# Designing a minibinder against a trehalase

The target is an alpha,alpha-trehalase from an unclassified Okeania, possibly a single domain of it. The site is mostly helical, with aromatic and aliphatic side chains among charged residues and loops.

Target sequence: MACCESGWDHSTRCDDLWLDHIPVDLNSILYIRELDIAKAKKILGQNDSVAEWEERAKKRKELINKYLWDSDRQFFFDYNYQKKRRNPHLSLAGFFPLWAGLMEKDQAEKMVRKWLPVFEHQGGLVTSLQEVSGRQWAFPNGWAPLQWIVVEGLKKYGYDDDAMRIRQKWCQNCFTVYDQGISIKNQDGTETKEHSLWEKYNVVNVGEIAGDGCYGPSVNGFGWTNAIFKVFAEHLKFDNL

Starting binder, with 65 residues and three helices: RRLSAEEFVEKFMEIIRSVLKEHGFDPDSDDFPLSDEDLIRIFITFFYVGMSDEELLLLLVALLS

Backbone model:
Amino acid sequence: MACCESGWDHSTRCDDLWLDHIPVDLNSILYIRELDIAKAKKILGQNDSVAEWEERAKKRKELINKYLWDSDRQFFFDYNYQKKRRNPHLSLAGFFPLWAGLMEKDQAEKMVRKWLPVFEHQGGLVTSLQEVSGRQWAFPNGWAPLQWIVVEGLKKYGYDDDAMRIRQKWCQNCFTVYDQGISIKNQDGTETKEHSLWEKYNVVNVGEIAGDGCYGPSVNGFGWTNAIFKVFAEHLKFDNL
Amino acid sequence: RRLSAEEFVEKFMEIIRSVLKEHGFDPDSDDFPLSDEDLIRIFITFFYVGMSDEELLLLLVALLS
């Protein structure tokens, strides 16, 4: 009912077969959104629906843990409702429940202890352990928003040393690539070196061009790529900022 | 056409300020309360699910407490 009454409920992500198409990252975001709506409605004095939104969030948390959590592997996976099984692809999408705060503390500890080292490389976290293209990016690449999601999840559960280590690796990667520059071929065949912050980096071999290269020109002002770097750098006290 | 990241951020902040002002907040106050972390969260939410102006207002209210 409430899912179908908002504008986002009519997206392809909100059809009648929620579990057929619900990746773990989308459901974690929807959980947080249901909590935010309940909180906002309480603050605005629109108390008629607060309990309904809280119940939606509670039910979504239960379904995420019931269908998307694999207790043998201690990780979250997407669920294929048509095949009635979890999709065994290992990606940072499985860390979104950590960021959303919907895990129990000992569940989070087991997942983080087992899997964070597997995703962690020289330049940050790989998006996926497979080189086959998924929704976003393939091994050996990391993607800026996913670094932030995992780092925020680590902070939420008290893994501050791990969060700091990932921030440092990502910022060092960004700095190395920024300092080195990326050659961009212009339409006239000439090359220009661009010194920028990018959304995608090779996190396995810092300084190498990620598989199919960077996706485009840099952000010349604030964008989420720049904001993520700034926030990480501030936590690392790269100073004088 | 594709917006530069700077153009994207500027347009996004324009929407945020408009929603805040419409609902009685002063978006130009020196006490503008959205942190960089709040903005990153808002951006990620837009990327995944999009938002109407009403949905954006509810998110902003939740973040501002």

All contacts and outcomes here are computed from predicted structures rather than measured. Each variant applies a set of swaps to the current lead, the best binder so far, and is compared with it.

## Glutamate 6 to aspartate, isoleucine 15 to arginine, valine 49 to threonine

Binder Glu6 grazes target Phe222, Ile15 has no steady partner, and Val49 brushes target Leu26, Leu30 and Arg33. Carrying these swaps, the modelled complex appears more stable, and this becomes the current lead. Thr49 hydrogen-bonds to target Arg33, a plausible benefit of adding a hydroxyl, though no swap is tested alone.

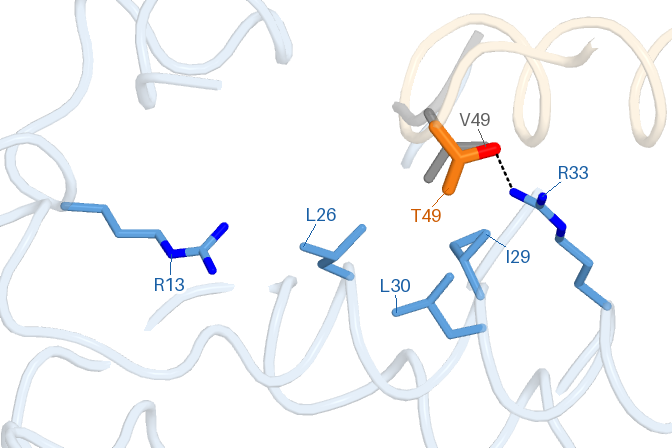
Valine 49 (gray, old) to threonine (orange, new), with target Leu26, Leu30 and Arg33 in blue. Each close-up shows one of several predicted models, with close polar atoms joined by dashes; the discussion ignores those that don't recur across predictions.

## Arginine 2 to tryptophan, leucine 3 to phenylalanine, tyrosine 48 to phenylalanine, glutamate 55 to alanine

Binder Arg2 and Glu55 form salt bridges with target Asp9 and Arg33, respectively, while Tyr48 hydrogen-bonds to target Trp8 and Asp25. There is reason to expect weaker binding from these swaps. Phe48 still packs against the target, but all those polar links disappear, which probably explains the decline.

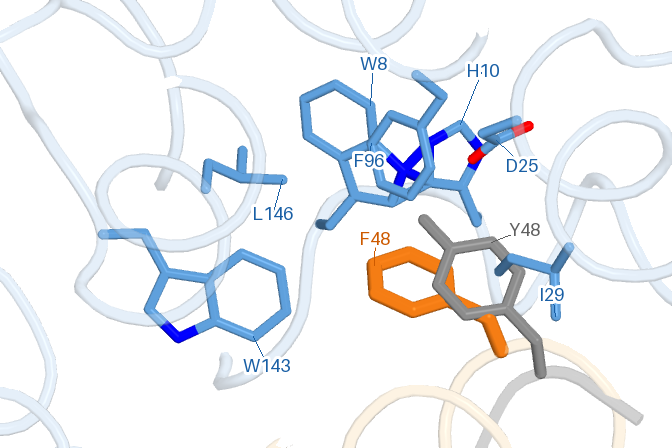
Tyrosine 48 to phenylalanine, with target Trp8, Asp25, Ile29 and Phe96.

## Arginine 2 to asparagine, alanine 5 to methionine, threonine 49 to isoleucine, serine 65 to histidine

Binder Arg2 and Thr49 make their polar links, while Ala5 and Ser65 rest on target Phe222 and Ile43. Predicted binding holds, and the current lead stays. Those links go, but Ile49 packs against target Ile29, Leu30 and Arg33, perhaps compensating.

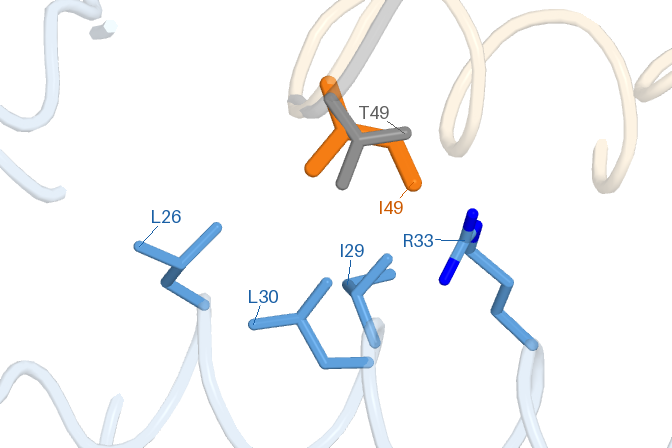
Threonine 49 to isoleucine, with target Ile29, Leu30 and Arg33.

## Aspartate 6 to glutamate, glutamate 37 to leucine, valine 61 to phenylalanine

Binder Asp6 skims a target loop, Glu37 pairs with target Lys155, and Val61 sits against target Ala40, Ile43 and Leu44. Introducing these swaps sharply lowers predicted affinity. The binder cannot be placed reliably, so a lost salt bridge and crowding by Phe61 are only possible explanations.

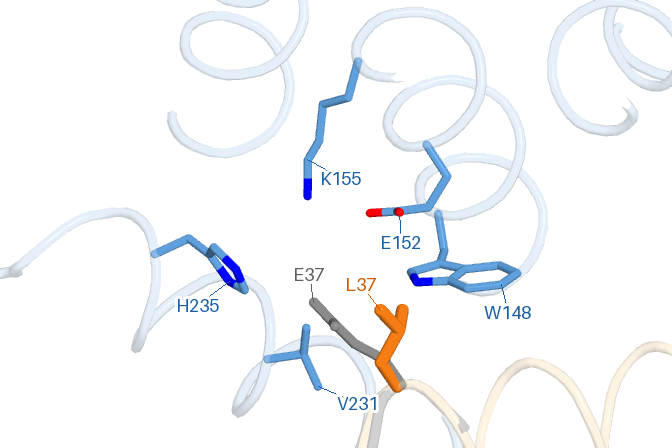
Glutamate 37 to leucine, with target Glu152, Lys155 and Val231.

## Phenylalanine 43 to leucine, isoleucine 44 to glutamine, phenylalanine 47 to glutamate

All three positions, on the binder's second helix, touch target Trp224, and Ile44 also meets target Trp148 and Ile149. The variant is predicted to bind about as strongly and is not kept. Each new side chain still reaches Trp224, suggesting that this broad ring accepts varied neighbours.

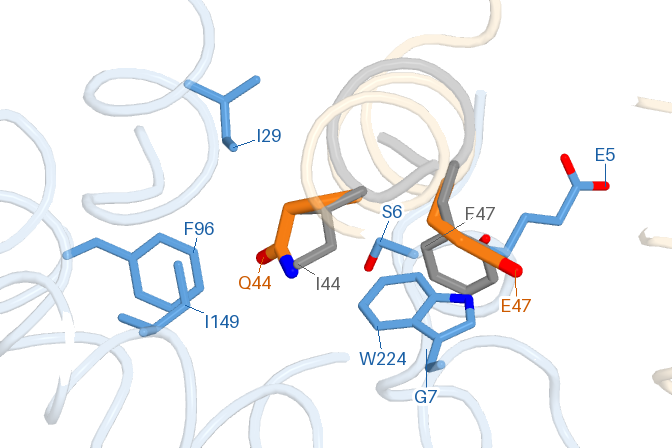
Isoleucine 44 to glutamine and phenylalanine 47 to glutamate, with target Ile29, Ile149 and Trp224.

## Glutamate 37 to glutamine, phenylalanine 43 to isoleucine, tyrosine 48 to methionine, glutamate 55 to tryptophan

Binder Glu37 and Glu55 supply salt bridges, Tyr48 supplies hydrogen bonds, and Phe43 grazes target Trp224. Against the current lead, the computed outcome is strongly negative for binding. The binder shifts, and Gln37 hydrogen-bonds to target Trp148 and Glu152, apparently too little to replace both bridges and the tyrosine's bonds.

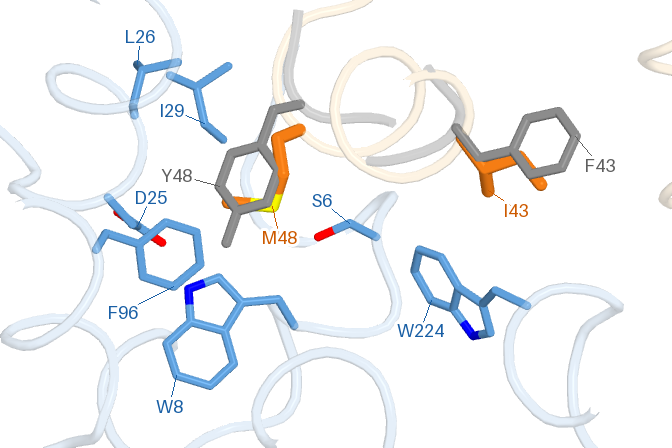
Tyrosine 48 to methionine and phenylalanine 43 to isoleucine, with target Asp25, Ile29 and Trp224.

## Valine 9 to phenylalanine, glutamate 37 to aspartate, phenylalanine 47 to methionine

Binder Val9 touches target Gly223, Glu37 pairs with target Lys155, and Phe47 lies against target Trp224 and residues 5 to 7. With these swaps, the modelled complex appears more stable, and all are kept. In a shifted pose, Phe9 meets target Ala227 and Asp37 hydrogen-bonds to target Trp148 and His235. These gains may offset the lost bridge and Met47's lighter contact.

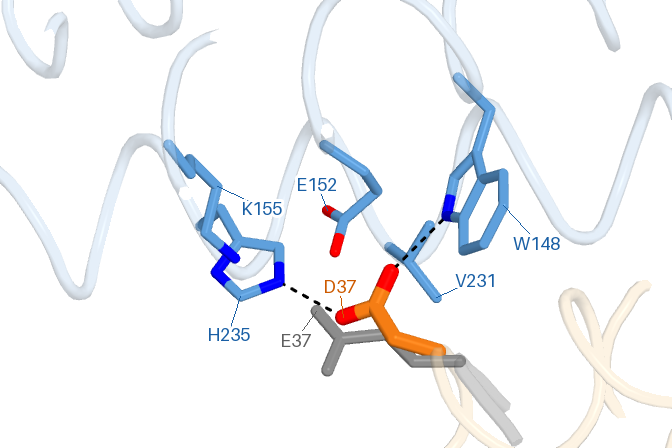
Glutamate 37 to aspartate, with target Trp148, Lys155 and His235.

## Aspartate 36 to valine, phenylalanine 43 to tyrosine, tyrosine 48 to phenylalanine

Binder Asp36 pairs with target Lys230, Phe43 meets target Trp224, and Tyr48 bonds to target Trp8 and Asp25. These swaps are expected to weaken binding. All three replacements still pack, so the missing salt bridge and hydrogen bonds are the likelier cause.

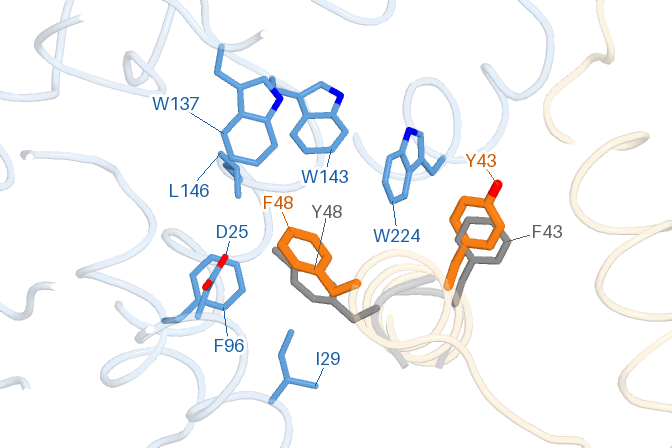
Tyrosine 48 to phenylalanine and phenylalanine 43 to tyrosine, with target Asp25, Phe96 and Trp224.

## Proline 33 to lysine, threonine 45 to isoleucine, methionine 47 to arginine, leucine 59 to methionine

Binder Pro33 lies in a loop without steady contact, Thr45 and Met47 brush target Ile29 and Trp224, and Leu59 touches target Asp36. Predicted binding improves, giving a new lead. Ile45 packs against target Ile29 and Arg33, and Arg47 against target Trp224, so fuller packing may be responsible.

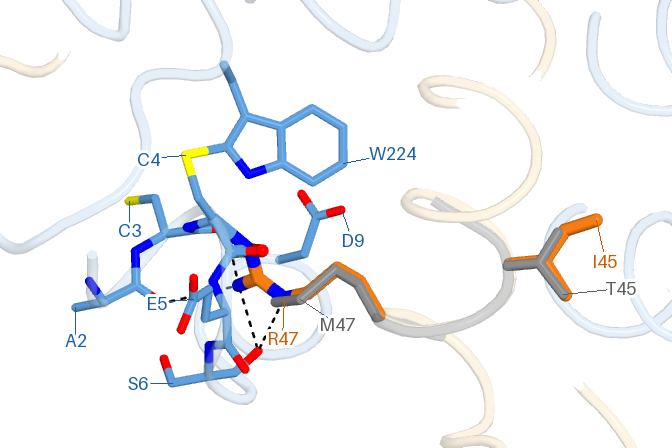
Methionine 47 to arginine and threonine 45 to isoleucine, with target Glu5, Ser6 and Trp224.

## Leucine 3 to threonine, alanine 5 to aspartate, phenylalanine 43 to valine, isoleucine 44 to lysine

Binder Leu3 and Ala5 contact target Asn226, and Phe43 meets target Trp224. Ile44 nestles among target Trp99, Trp148, Ile149 and Trp224. Introducing these swaps greatly lowers predicted affinity. No trustworthy pose emerges, although burying lysine's charge in that hydrophobic pocket would plausibly be costly.

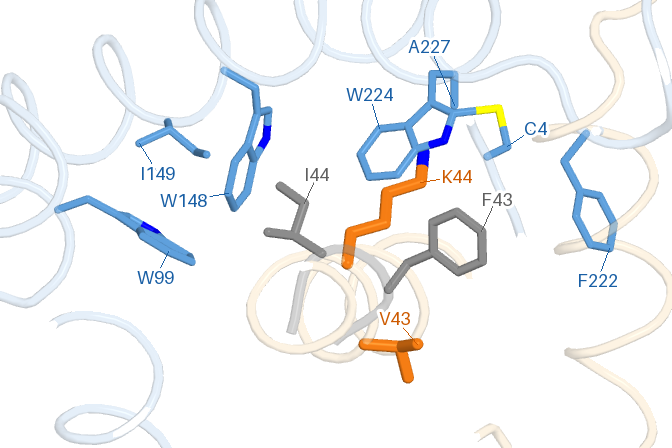
Isoleucine 44 to lysine and phenylalanine 43 to valine, laid onto the earlier pose, with target Trp99, Trp148 and Trp224.

## Phenylalanine 9 to leucine, lysine 11 to leucine, tyrosine 48 to threonine

Binder Phe9 rests on target Ala227, Lys11 has no steady partner, and Tyr48 spans target Asp25, Leu26, Ile29 and Phe96. The variant is predicted to bind less strongly. Leu9 loses contact and Thr48 retains only target Ile29, suggesting that the smaller side chains lack reach.

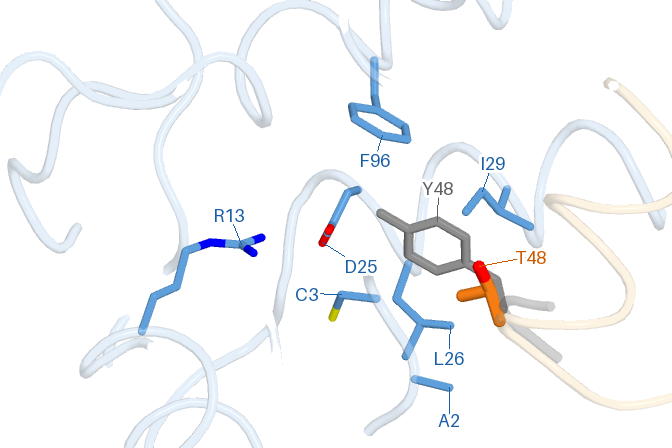
Tyrosine 48 to threonine, with target Asp25, Leu26, Ile29 and Phe96.

## Alanine 5 to threonine, isoleucine 45 to tyrosine, tyrosine 48 to glutamate, valine 61 to tyrosine

Binder Ala5 touches target Asn226 and Lys230, while Ile45, Tyr48 and Val61 line the target's helical stretch from Asp25 to Leu44. The computed outcome is strongly negative for binding. The pose shifts and new hydrogen bonds form, but Glu48 loses target Asp25 and Phe96, and Tyr61 keeps only target Leu44. Charge repulsion and excess bulk, respectively, may contribute.

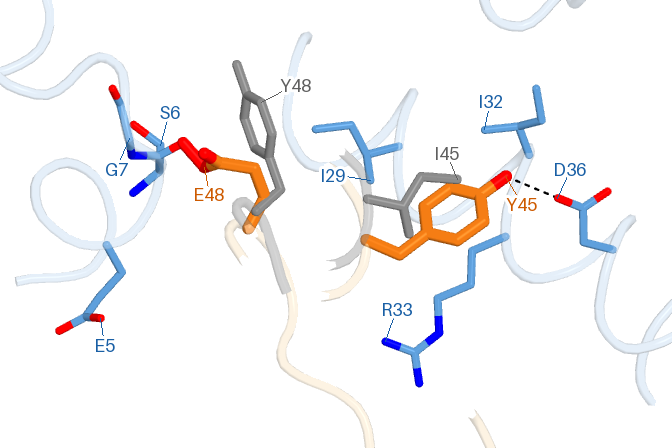
Tyrosine 48 to glutamate and isoleucine 45 to tyrosine, with target Gly7, Ile29, Arg33 and Asp36.

## Phenylalanine 9 to valine, arginine 41 to leucine, arginine 47 to tyrosine

Binder Arg41 forms a salt bridge with target Asp36, while Phe9 and Arg47 meet target Ala227 and Trp224. Carrying these swaps, the modelled complex appears far less stable. Leu41 and Tyr47 add packing, which seemingly cannot repay the lost bridge and Val9's faint contact.

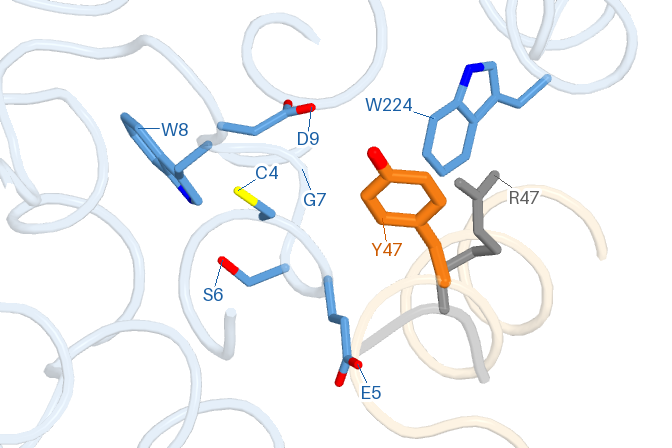
Arginine 47 to tyrosine, with target Ser6, Gly7 and Trp224.

## Arginine 41 to proline, isoleucine 44 to valine, glycine 50 to proline

Binder Arg41 holds its bridge, Ile44 fills the tryptophan pocket, and Gly50 grazes target Arg33. There is reason to expect much weaker binding. The binder moves, and Pro41 and Val44 retain only target Trp148. Proline, lacking a backbone amide hydrogen, may also distort the second helix.

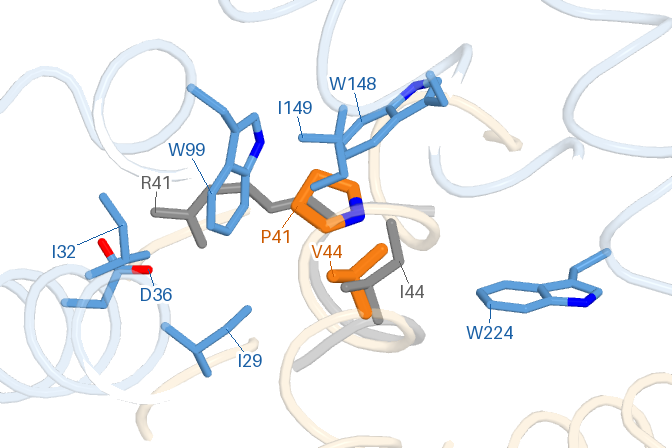
Isoleucine 44 to valine and arginine 41 to proline, with target Asp36, Trp99, Trp148 and Trp224.

## Phenylalanine 8 to glutamine, serine 35 to threonine, valine 61 to isoleucine

Binder Phe8 touches target Ala227, Ser35 has no steady partner, and Val61 meets target Ala40, Ile43 and Leu44. Predicted binding improves, and the swaps are kept. Ile61 may fill the same patch more fully. Gln8 loses contact while binder Ala5 and Asp6 engage target Trp224, so the first helix may also sit better.

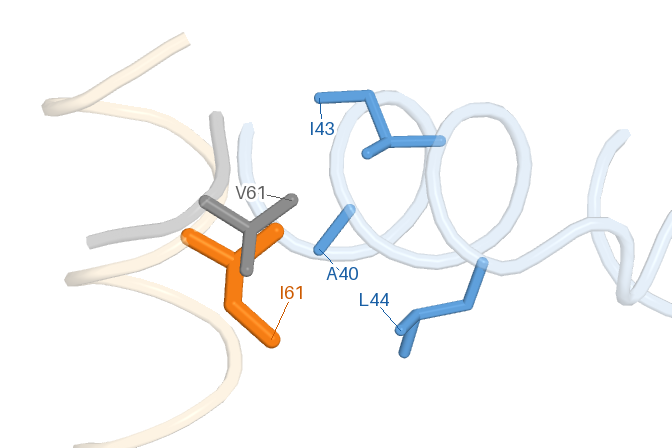
Valine 61 to isoleucine, with target Ala40, Ile43 and Leu44.

## Lysine 11 to arginine, histidine 23 to tyrosine, isoleucine 42 to leucine

None of these binder residues steadily touches the target. Introducing the swaps keeps predicted affinity about level, and the current lead stays. The replacements also lie outside the interface, which probably explains the result.

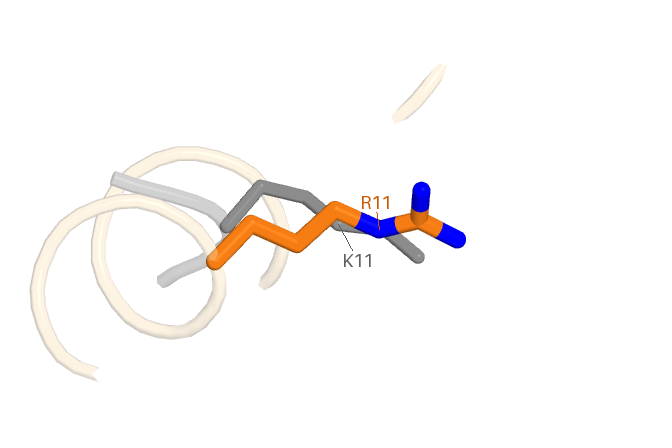
Lysine 11 to arginine, with no target residue near enough to draw.

## What the target wants from a binder

The best design is the lead that gains glutamine 8, threonine 35 and isoleucine 61 on top of the earlier retained swaps. It is predicted to bind far better than the start, with a confidently modelled interface.

Final sequence: RRLSADEQFEKFMERIRSVLKEHGFDPDSDDFKLTDDDLIRIFIIFRYTGMSDEELLLMLIALLS

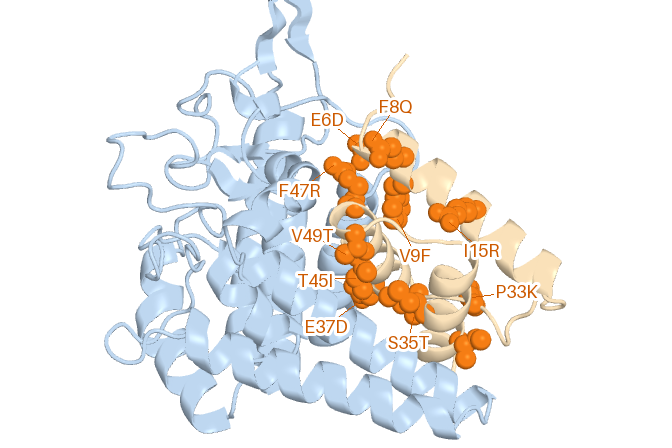
The final complex, with the target pale blue, the binder pale orange and side chains that differ from the start as orange spheres.

Because swaps come in groups, preferences at single positions are inferences. The predictions favor an interface centred on the binder's second helix. Ile40 and Ile44 supply hydrophobic packing around target Trp148, and Ile45 covers target Ile29. Tyr48 offers both a ring for target Phe96 and a hydroxyl for target Trp8 and Asp25, and every variant replacing it fares worse. Around this core, the favored polar partners are Arg41 for target Asp36, Asp37 for target Trp148 and His235, and Glu55 for target Arg33.

On the flanking helices, the predictions favor aromatic Phe9 near target Ala227 and branched, aliphatic Ile61 against target Ala40, Ile43 and Leu44. Binder positions 47 and 49 accept varied chemistry. The changes to avoid, by these predictions, are removing the polar partners, placing a charge at binder position 44 or an aromatic ring at 61, and putting proline inside the second helix.